Designing a minibinder against a bacterial short-chain dehydrogenase

The target was a bacterial short-chain dehydrogenase, and the sequence used may represent only one domain of the protein.

Target sequence: MYEDFGEILINGGNRGLGLGFVKQLLSQAPQKIFATYRSAETAKELLELATNNPRVLIPILADSTCEEDVSNVAKMVSQETNKLDLVINCVGYLHNAEHGPEKSLRQINANQLLESAKMNALPTLLLAKYFQKLLKHDQPSVFSAISA

The site combined strand, helix and loop surfaces. On the target, it included a strand running from S141 to S147, neighbouring strand residues L86 and I88, a helical face from L17 to Q28, and loops carrying D4, F5, D85 and P140.

The starting design was a minibinder of 72 residues: MRLLMIVFHDGKITVYVIEVTKDGNVIVEMPSKRSGRALATILRVLTGKRYVVKEDEDGNIYVRPATPDDDN

Folding the sequences together gives this model.
């Protein structure tokens, strides 16, 4: 029901838990769901959902490890609403699945380690930086990030 | 898994770090019914279980797994 969470942002809405959040929240009749994705090639289902829900679901192409991209998402969201009730970051949850539990530390080079840290921490920090003003209003609001 | 949750309420910021176990048997006190409903929605997606928001006799608001006796 949209009176609970009218305005929602899902970072990483194109697959996994993020797409699960998009689907669950769509069923609750919100006003707007803004959902980011990194590439159209990996966002086919999200984009199809947006075509079927054009007044509610707004997909936004963004790399949430890029500060300029996150700043631009905040500008785009601000053009549609003056507040957000719920922000969920799903980027970084399953990022390192390709390393697997059997992969030793000697198989991880420095670039893989730096990329893992970037994908796990930076999107949360940038989202908090650029969306706190939209989250601060006279109703309770929530920022959430999911990690393994 | 872990859930970081930051609740903005009445000019206050409250930070929660919630360990979500595989069985989904999580009970968490929240500062408002609205934040409780946000948590219930998040937990539903994470665990596949339904959660409800309850207020106890002292006015404390908490989120727990739904039982068969929970209607609505």
């Amino acid at each position: 029901m949209y009176e609970d969470f009218g305005e929602i942002l899902i970072n990483g809405g194109n697959r996994g838990l993020g797409l699960g959040f998009v689907k669950q929240l769509l069923s609750q009749a919100p006003q707007k769901i803004f959902a980011t994705y990194r590439s159209a090639e990996t966002a086919k289902e999200l984009l199809e959902l947006a075509t079927n829900n054009p007044r509610v679901l707004i997909p936004i192409l963004a790399d949430s490890t890029c500060e300029e991209d996150v700043s631009n998402v905040a500008k785009m969201v601000s053009q549609e609403t003056n507040k957000l009730d719920l922000v969920i970051n799903c980027v970084g949850y399953l990022h390192n699945a390709e390393h697997g539990p059997e992969k030793s530390l000697r198989q991880i080079n420095a670039n893989q380690l730096l990329e893992s840290a970037k994908m796990n921490a930076l999107p949360t920090l940038l989202l908090a930086k650029y969306f706190q003003k939209l989250l601060k209003h006279d109703q309770p609001s929530v920022f959430s990030a999911i990690s393994a | 898994m872990r859930l970081l949750m930051i609740v903005f309420h009445d000019g206050k910021i409250t930070v929660y770090v919630i360990e979500v176990t595989k069985d989904g048997n999580v009970i968490v006190e929240m500062p408002s019914k609205r934040s409780g409903r946000a948590l219930a929605t998040i937990l539903r997606v994470l665990t596949g279980k339904r959660y409800v928001v309850k207020e106890d006799e002292d006015g404390n608001i908490y989120v727990r797994p739904a039982t068969p006796d929970d209607d609505n």

Its first strand paired with the target's S141–S147 strand through backbone hydrogen bonds, while its first helix lay across the adjoining surface. All structures and binding outcomes described here were computational predictions, and none was measured. Each variant was made from the best design so far and compared with it, and replacements always refer to the binder.

1. With I6W+V7L+R34Q, predicted binding was reduced. In the binder's first strand, W6 kept isoleucine's backbone hydrogen bond and side-chain contact with target F143 and also reached A128, while L7, like valine, only grazed target S141 and V142. In the helix, neutral Q34 stayed beside target F5 and P140 but lost arginine's salt bridge to D85 and its hydrogen bond to the D4 backbone. Binder L4 and A38 also lost packing against target A145 and V142, respectively. The missing charge pair was a plausible cause, but no single replacement could be blamed.

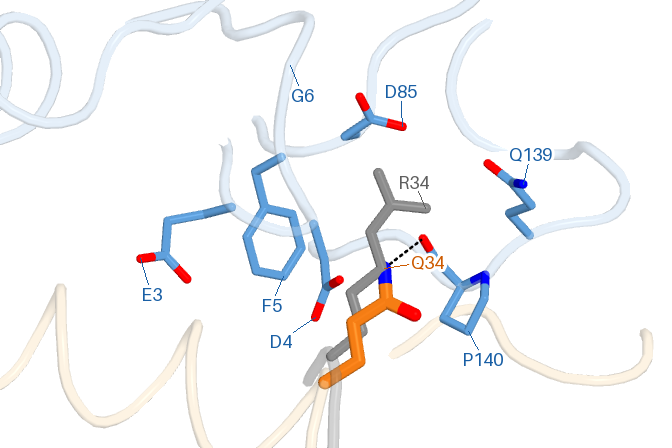
R34Q near target D4, F5, D85 and P140, with the old side chain in gray, the new one in orange and target residues in blue. Dashes in these pictures mark polar contacts in a single prediction; the discussion ignores those that don't recur across predictions.

2. L46S had a large negative predicted effect. This helix leucine had rested against target L17 and I146, and with serine the binder could not be placed reliably. A small polar side chain probably left that hydrophobic patch uncovered.

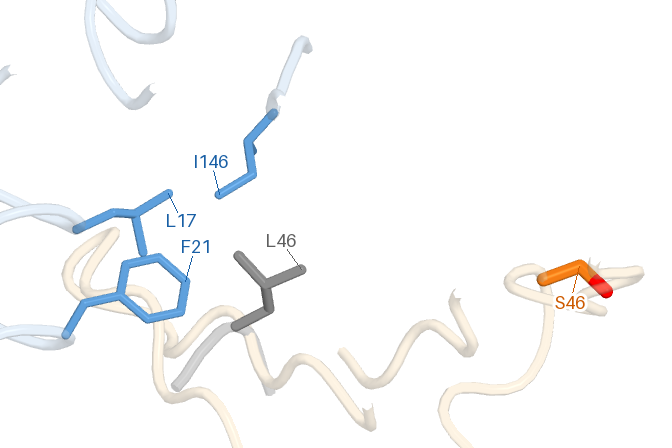
L46S laid onto the earlier design's pose, with target L17, F21 and I146.

3. R34W+A38R+I42R ranked far worse. All three positions lay on the helix face turned toward the target: R34 had paired with target D85, A38 had fitted against F5 and V142, and I42 against F21 and I88. No dependable binding arrangement emerged for the variant. Removing a salt bridge and putting long, charged side chains at nonpolar contacts could each have contributed.

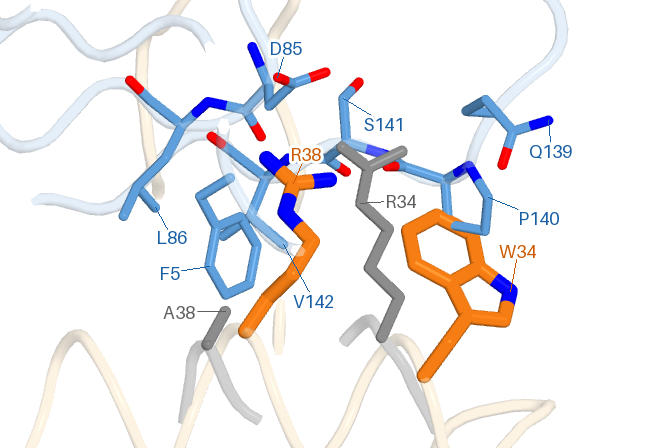
R34W and A38R laid onto the earlier design's pose, with target F5, D85, P140 and V142.

4. R37N left predicted binding essentially unchanged. The helix arginine had formed a salt bridge with target D4; asparagine hydrogen-bonded to the same residue and leaned against target F5. A neutral polar partner apparently served about as well as a charged one. R37 was retained.

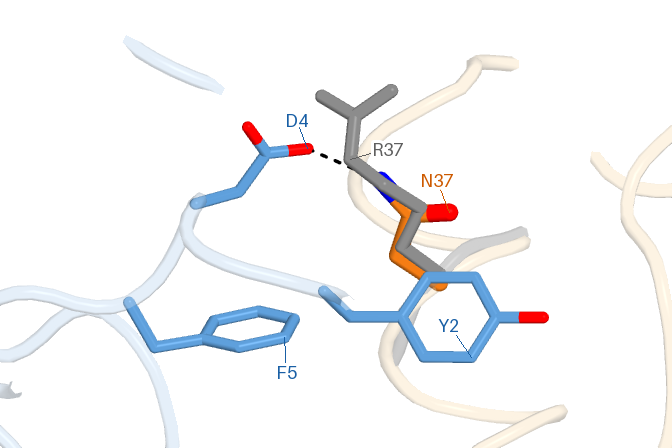
R37N beside target Y2, D4 and F5.

5. For R2K, the ranking was about the same. Both residues, near the start of the binder's first strand, made a backbone hydrogen bond with target S147. That bond did not involve the side chain, which probably explained why the exchange mattered so little.

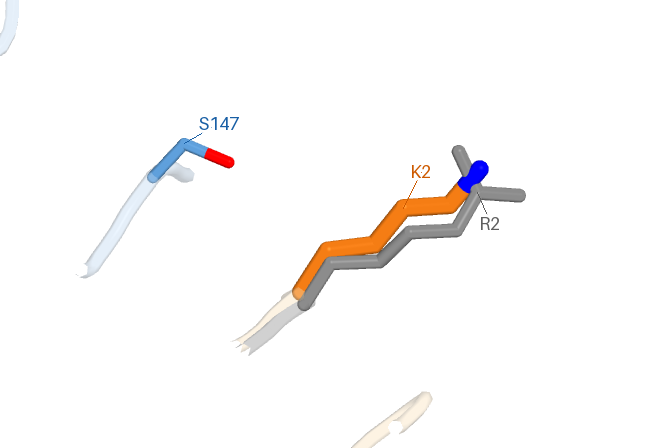
R2K next to target S147.

6. The modelled interface deteriorated with F8S. Phenylalanine in the first strand had lain against target L135, K136 and S141, whereas serine kept only the backbone hydrogen bond to S141. Strand pairing therefore survived, and the loss likely came from removing the ring, which could cover both a leucine and the nonpolar stem of a lysine.

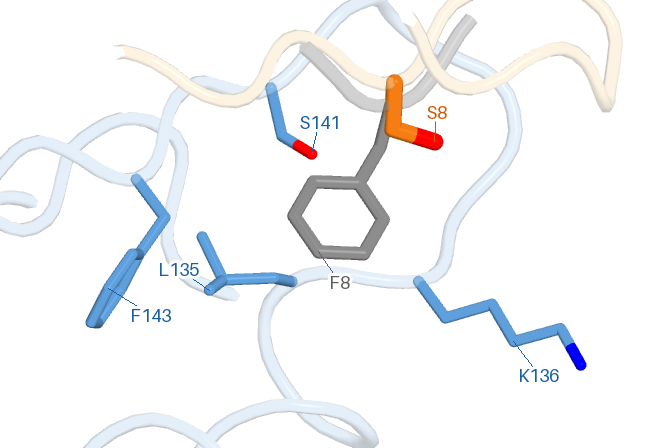
F8S among target L135, K136, S141 and F143.

7. The V45Y variant was predicted to bind much more weakly. Valine in the helix had nestled against target G20, F21 and Q24. Tyrosine still met G20 and F21 but exchanged Q24 for L17, and binder F8 traded its packing against target S141 for Q132. A glycine in a target helix lets a partner approach closely, so the bulky ring may have forced a less favorable fit.

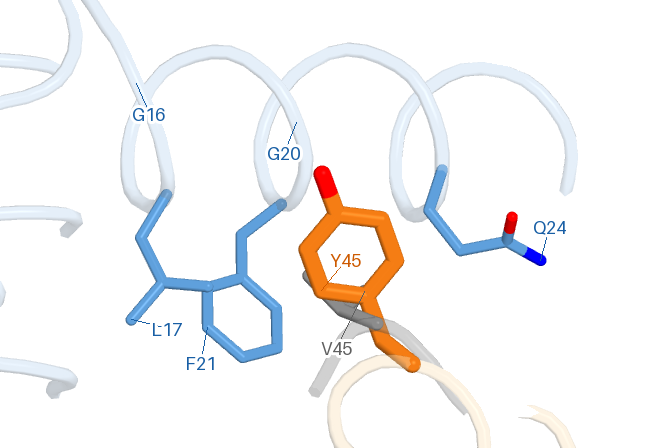
V45Y with target L17, G20, F21 and Q24.

8. I13A made no appreciable difference to predicted binding. Isoleucine in the binder's second strand had only brushed target K136, and alanine made no consistent contact. Binder R34 also lost its packing against target F5, at no evident cost. Position 13 seemed peripheral, and the starting design remained the best design so far.

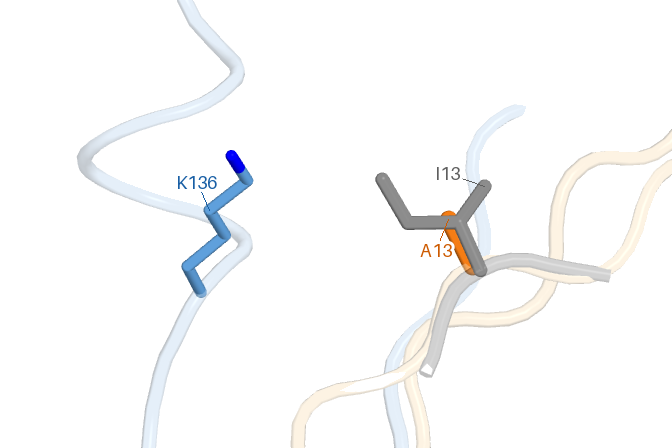
I13A near target K136.

9. R34K improved predicted binding. Lysine preserved this helix position's salt bridge with target D85, its hydrogen bonds to the D4 and P140 backbones, and its packing against F5, D85 and P140. It also settled against D4, and the close approach to the positively charged target K83 disappeared. The gain may have come from keeping the useful charge pair while easing that repulsion. R34K was carried forward in the new best design so far.

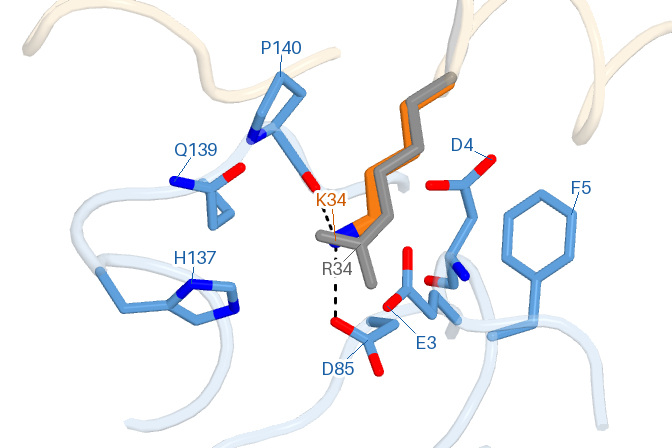
R34K surrounded by target D4, F5, D85 and P140.

10. With S35A, predicted binding stayed about level. Serine and alanine at this helix position both made only glancing contact with target V142, so the hydroxyl appeared to add little to the interface. The replacement was not kept.

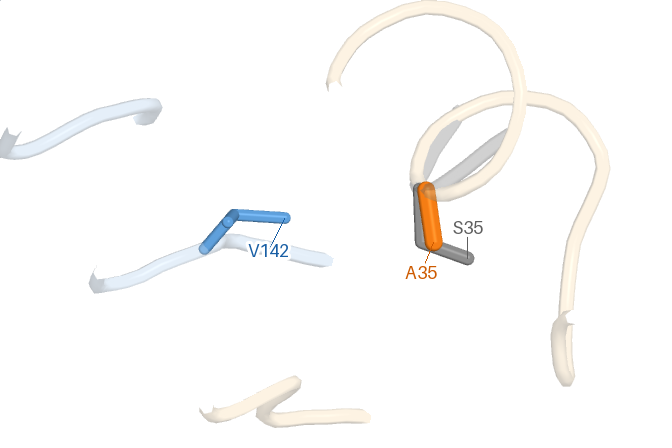
S35A close to target V142.

11. V45K sharply reduced predicted binding. Where valine had fitted against target G20, F21 and Q24, lysine merely skimmed Q24. Further along the helix, binder K34 lost its hydrogen bond to the target D4 backbone, and R37 lost its salt bridge with D4, suggesting that the helix had shifted. Taken with tyrosine, this pointed to a position suited to a compact, nonpolar side chain.

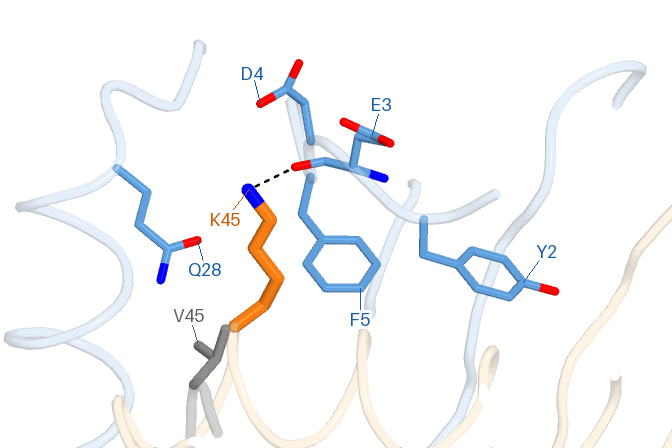
V45K with the old binder laid onto the new pose, showing target D4, F5 and Q28.

12. The predicted effect of R2L+V17D+S32N was positive. L2 kept the first strand's backbone hydrogen bond to target S147, position 17 in the second strand had no lasting target contact before or after, and N32, in a loop, lay against target P140 as serine had. These contacts did not explain the gain, and no replacement could be credited alone. All three were carried forward alongside R34K.

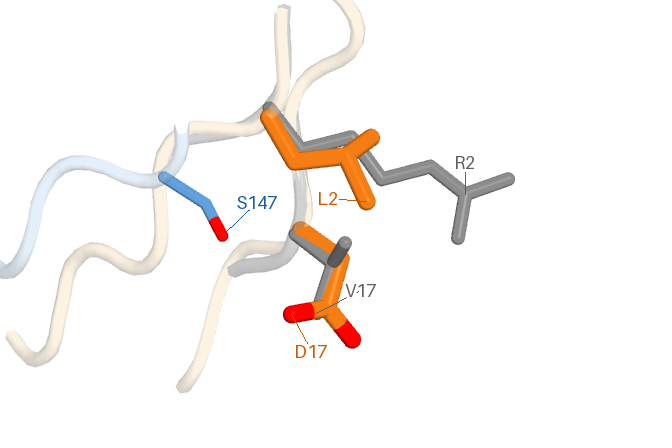
R2L and V17D, with target S147.

13. H9D+Y16H+S35A ranked about level with the best design so far. In that design, H9 in the first strand did not consistently reach the target, whereas D9 rested against target P140. Position 16 in the second strand stayed off the interface, and A35, like serine, only grazed target V142. Binder M1 gained contact with target Y93, but these additions brought no net benefit.

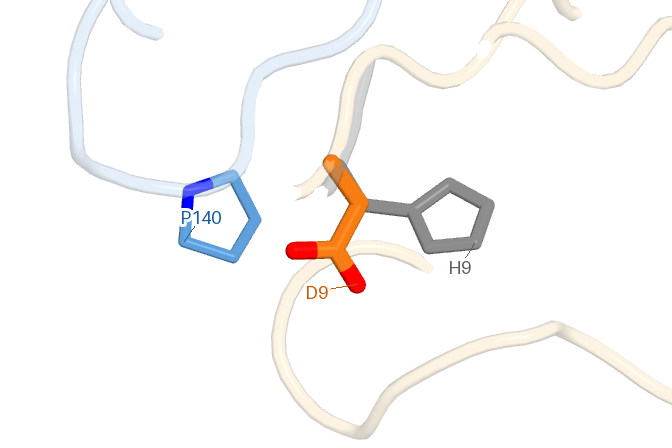
H9D beside target P140.

14. Predicted binding was unchanged by H9D+I13V+E55V. D9 again met target P140. Positions 13 and 55, in the binder's second and third strands, had no regular target contact with either their old or new side chains, consistent with a neutral result.

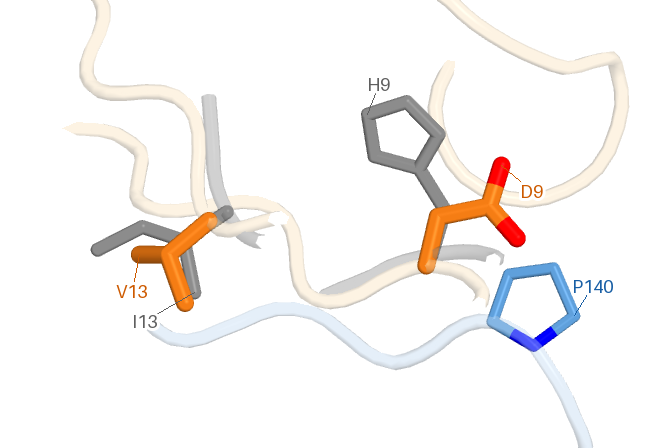
H9D and I13V, with target P140.

15. H9D alone had no clear predicted effect. Aspartate once more lay against target P140, which offered no complementary charge. The single replacement argued against a benefit having been masked in the two preceding combinations: an added contact did not necessarily make a better interface.

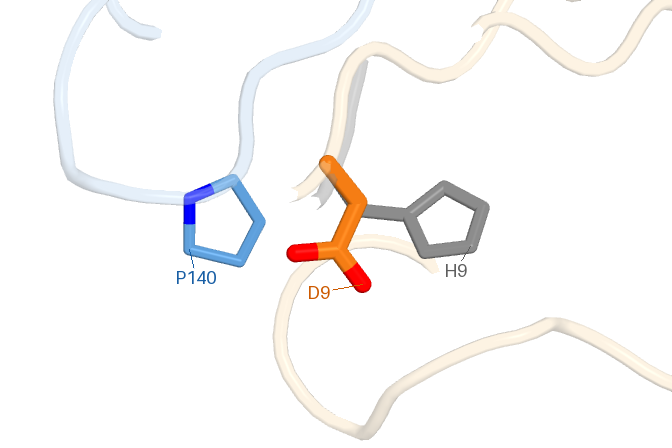
H9D as a single replacement, next to target P140.

16. The I6T variant was predicted to bind more weakly. Threonine kept both the backbone hydrogen bond and the side-chain contact with target F143. Binder L4, however, lost its packing against target A145, although M1 and H9 gained contacts with target Y93 and P140, respectively. Threonine branches like isoleucine but is smaller and more polar, so it was probably a poorer partner for the aromatic ring. The same L4 contact had vanished in the variant containing I6W, hinting that isoleucine helped seat this stretch of strand.

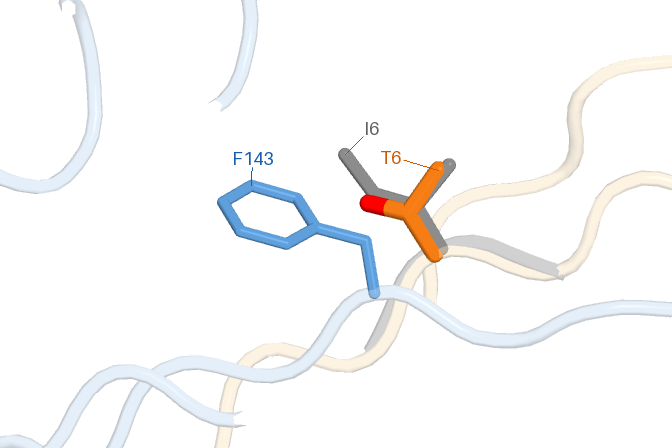
I6T against target F143.

17. E55V left the ranking much as it was. Neither glutamate nor valine at this third-strand position engaged the target consistently, and removing the charge appeared to matter little for the modelled interface.

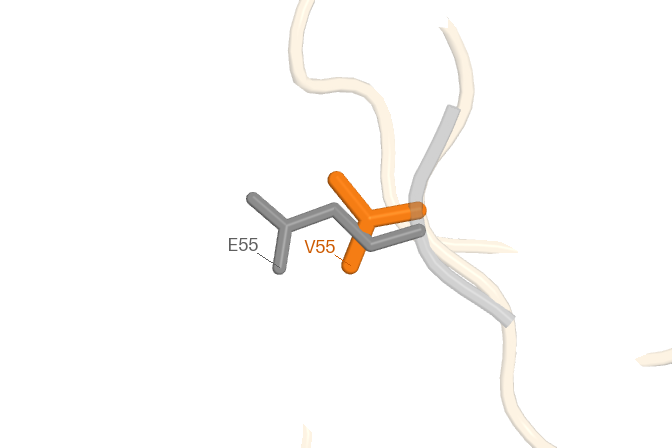
E55V, with no target residue close enough to be drawn.

18. With V7G, the modelled interface deteriorated greatly. Valine had only lightly touched target S141 and V142; glycine still brushed S141, and binder H9 gained contact with target P140. So small a contact change hardly accounted for the result. Position 7 lay between I6 and F8, both of which paired with the target strand. Valine favors strand geometry, whereas glycine is flexible, so the replacement may have loosened this segment or its support within the binder.

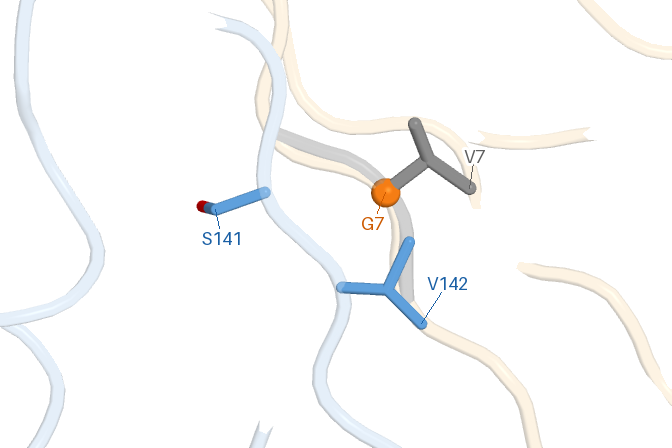
V7G alongside target S141 and V142.

The best design overall was variant 12, carrying R2L+V17D+S32N+R34K. It ranked better than the starting design, and its interface was predicted with confidence.

Final sequence: MLLLMIVFHDGKITVYDIEVTKDGNVIVEMPNKKSGRALATILRVLTGKRYVVKEDEDGNIYVRPATPDDDN

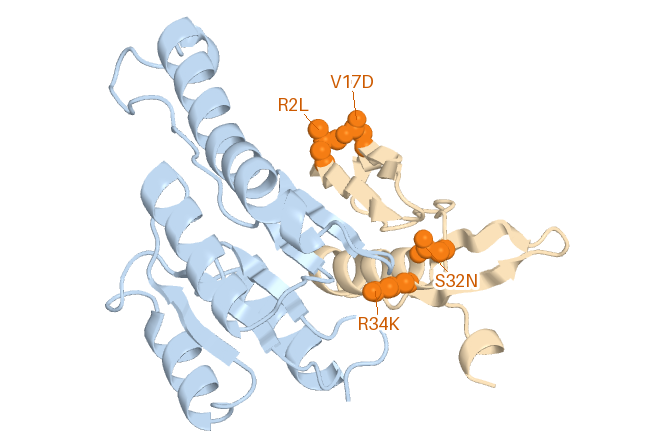
The whole final complex, with the target in pale blue, the binder in pale orange and side chains that differ from the start as orange spheres.

For this target, the predictions favored a binder strand that extended the target's sheet, with positions 2, 4, 6 and 8 making backbone hydrogen bonds to target S147, A145, F143 and S141. Side chains mattered too: isoleucine at position 6 against target F143, a large nonpolar ring at position 8 against target L135 and K136, and a strand-forming residue such as valine at position 7. Threonine at 6, glycine at 7 and serine at 8 were all disfavored.

On the binder helix, the predictions favored compact valine at position 45 against target G20 and F21, and leucine at position 46 against target L17 and I146. Bulk or charge at 45 and a small polar residue at 46 were changes to avoid. A38 and I42 continued this nonpolar face, although they were never replaced individually. At the polar end, lysine at position 34 was preferred for pairing with target D85, while position 37 accepted arginine or asparagine opposite target D4. Positions 9, 13, 16, 35 and 55 tolerated the replacements tried without a predicted gain. The favored pattern was thus a well-formed pairing strand, a closely fitted nonpolar helix face and a well-placed positive charge beside target D85.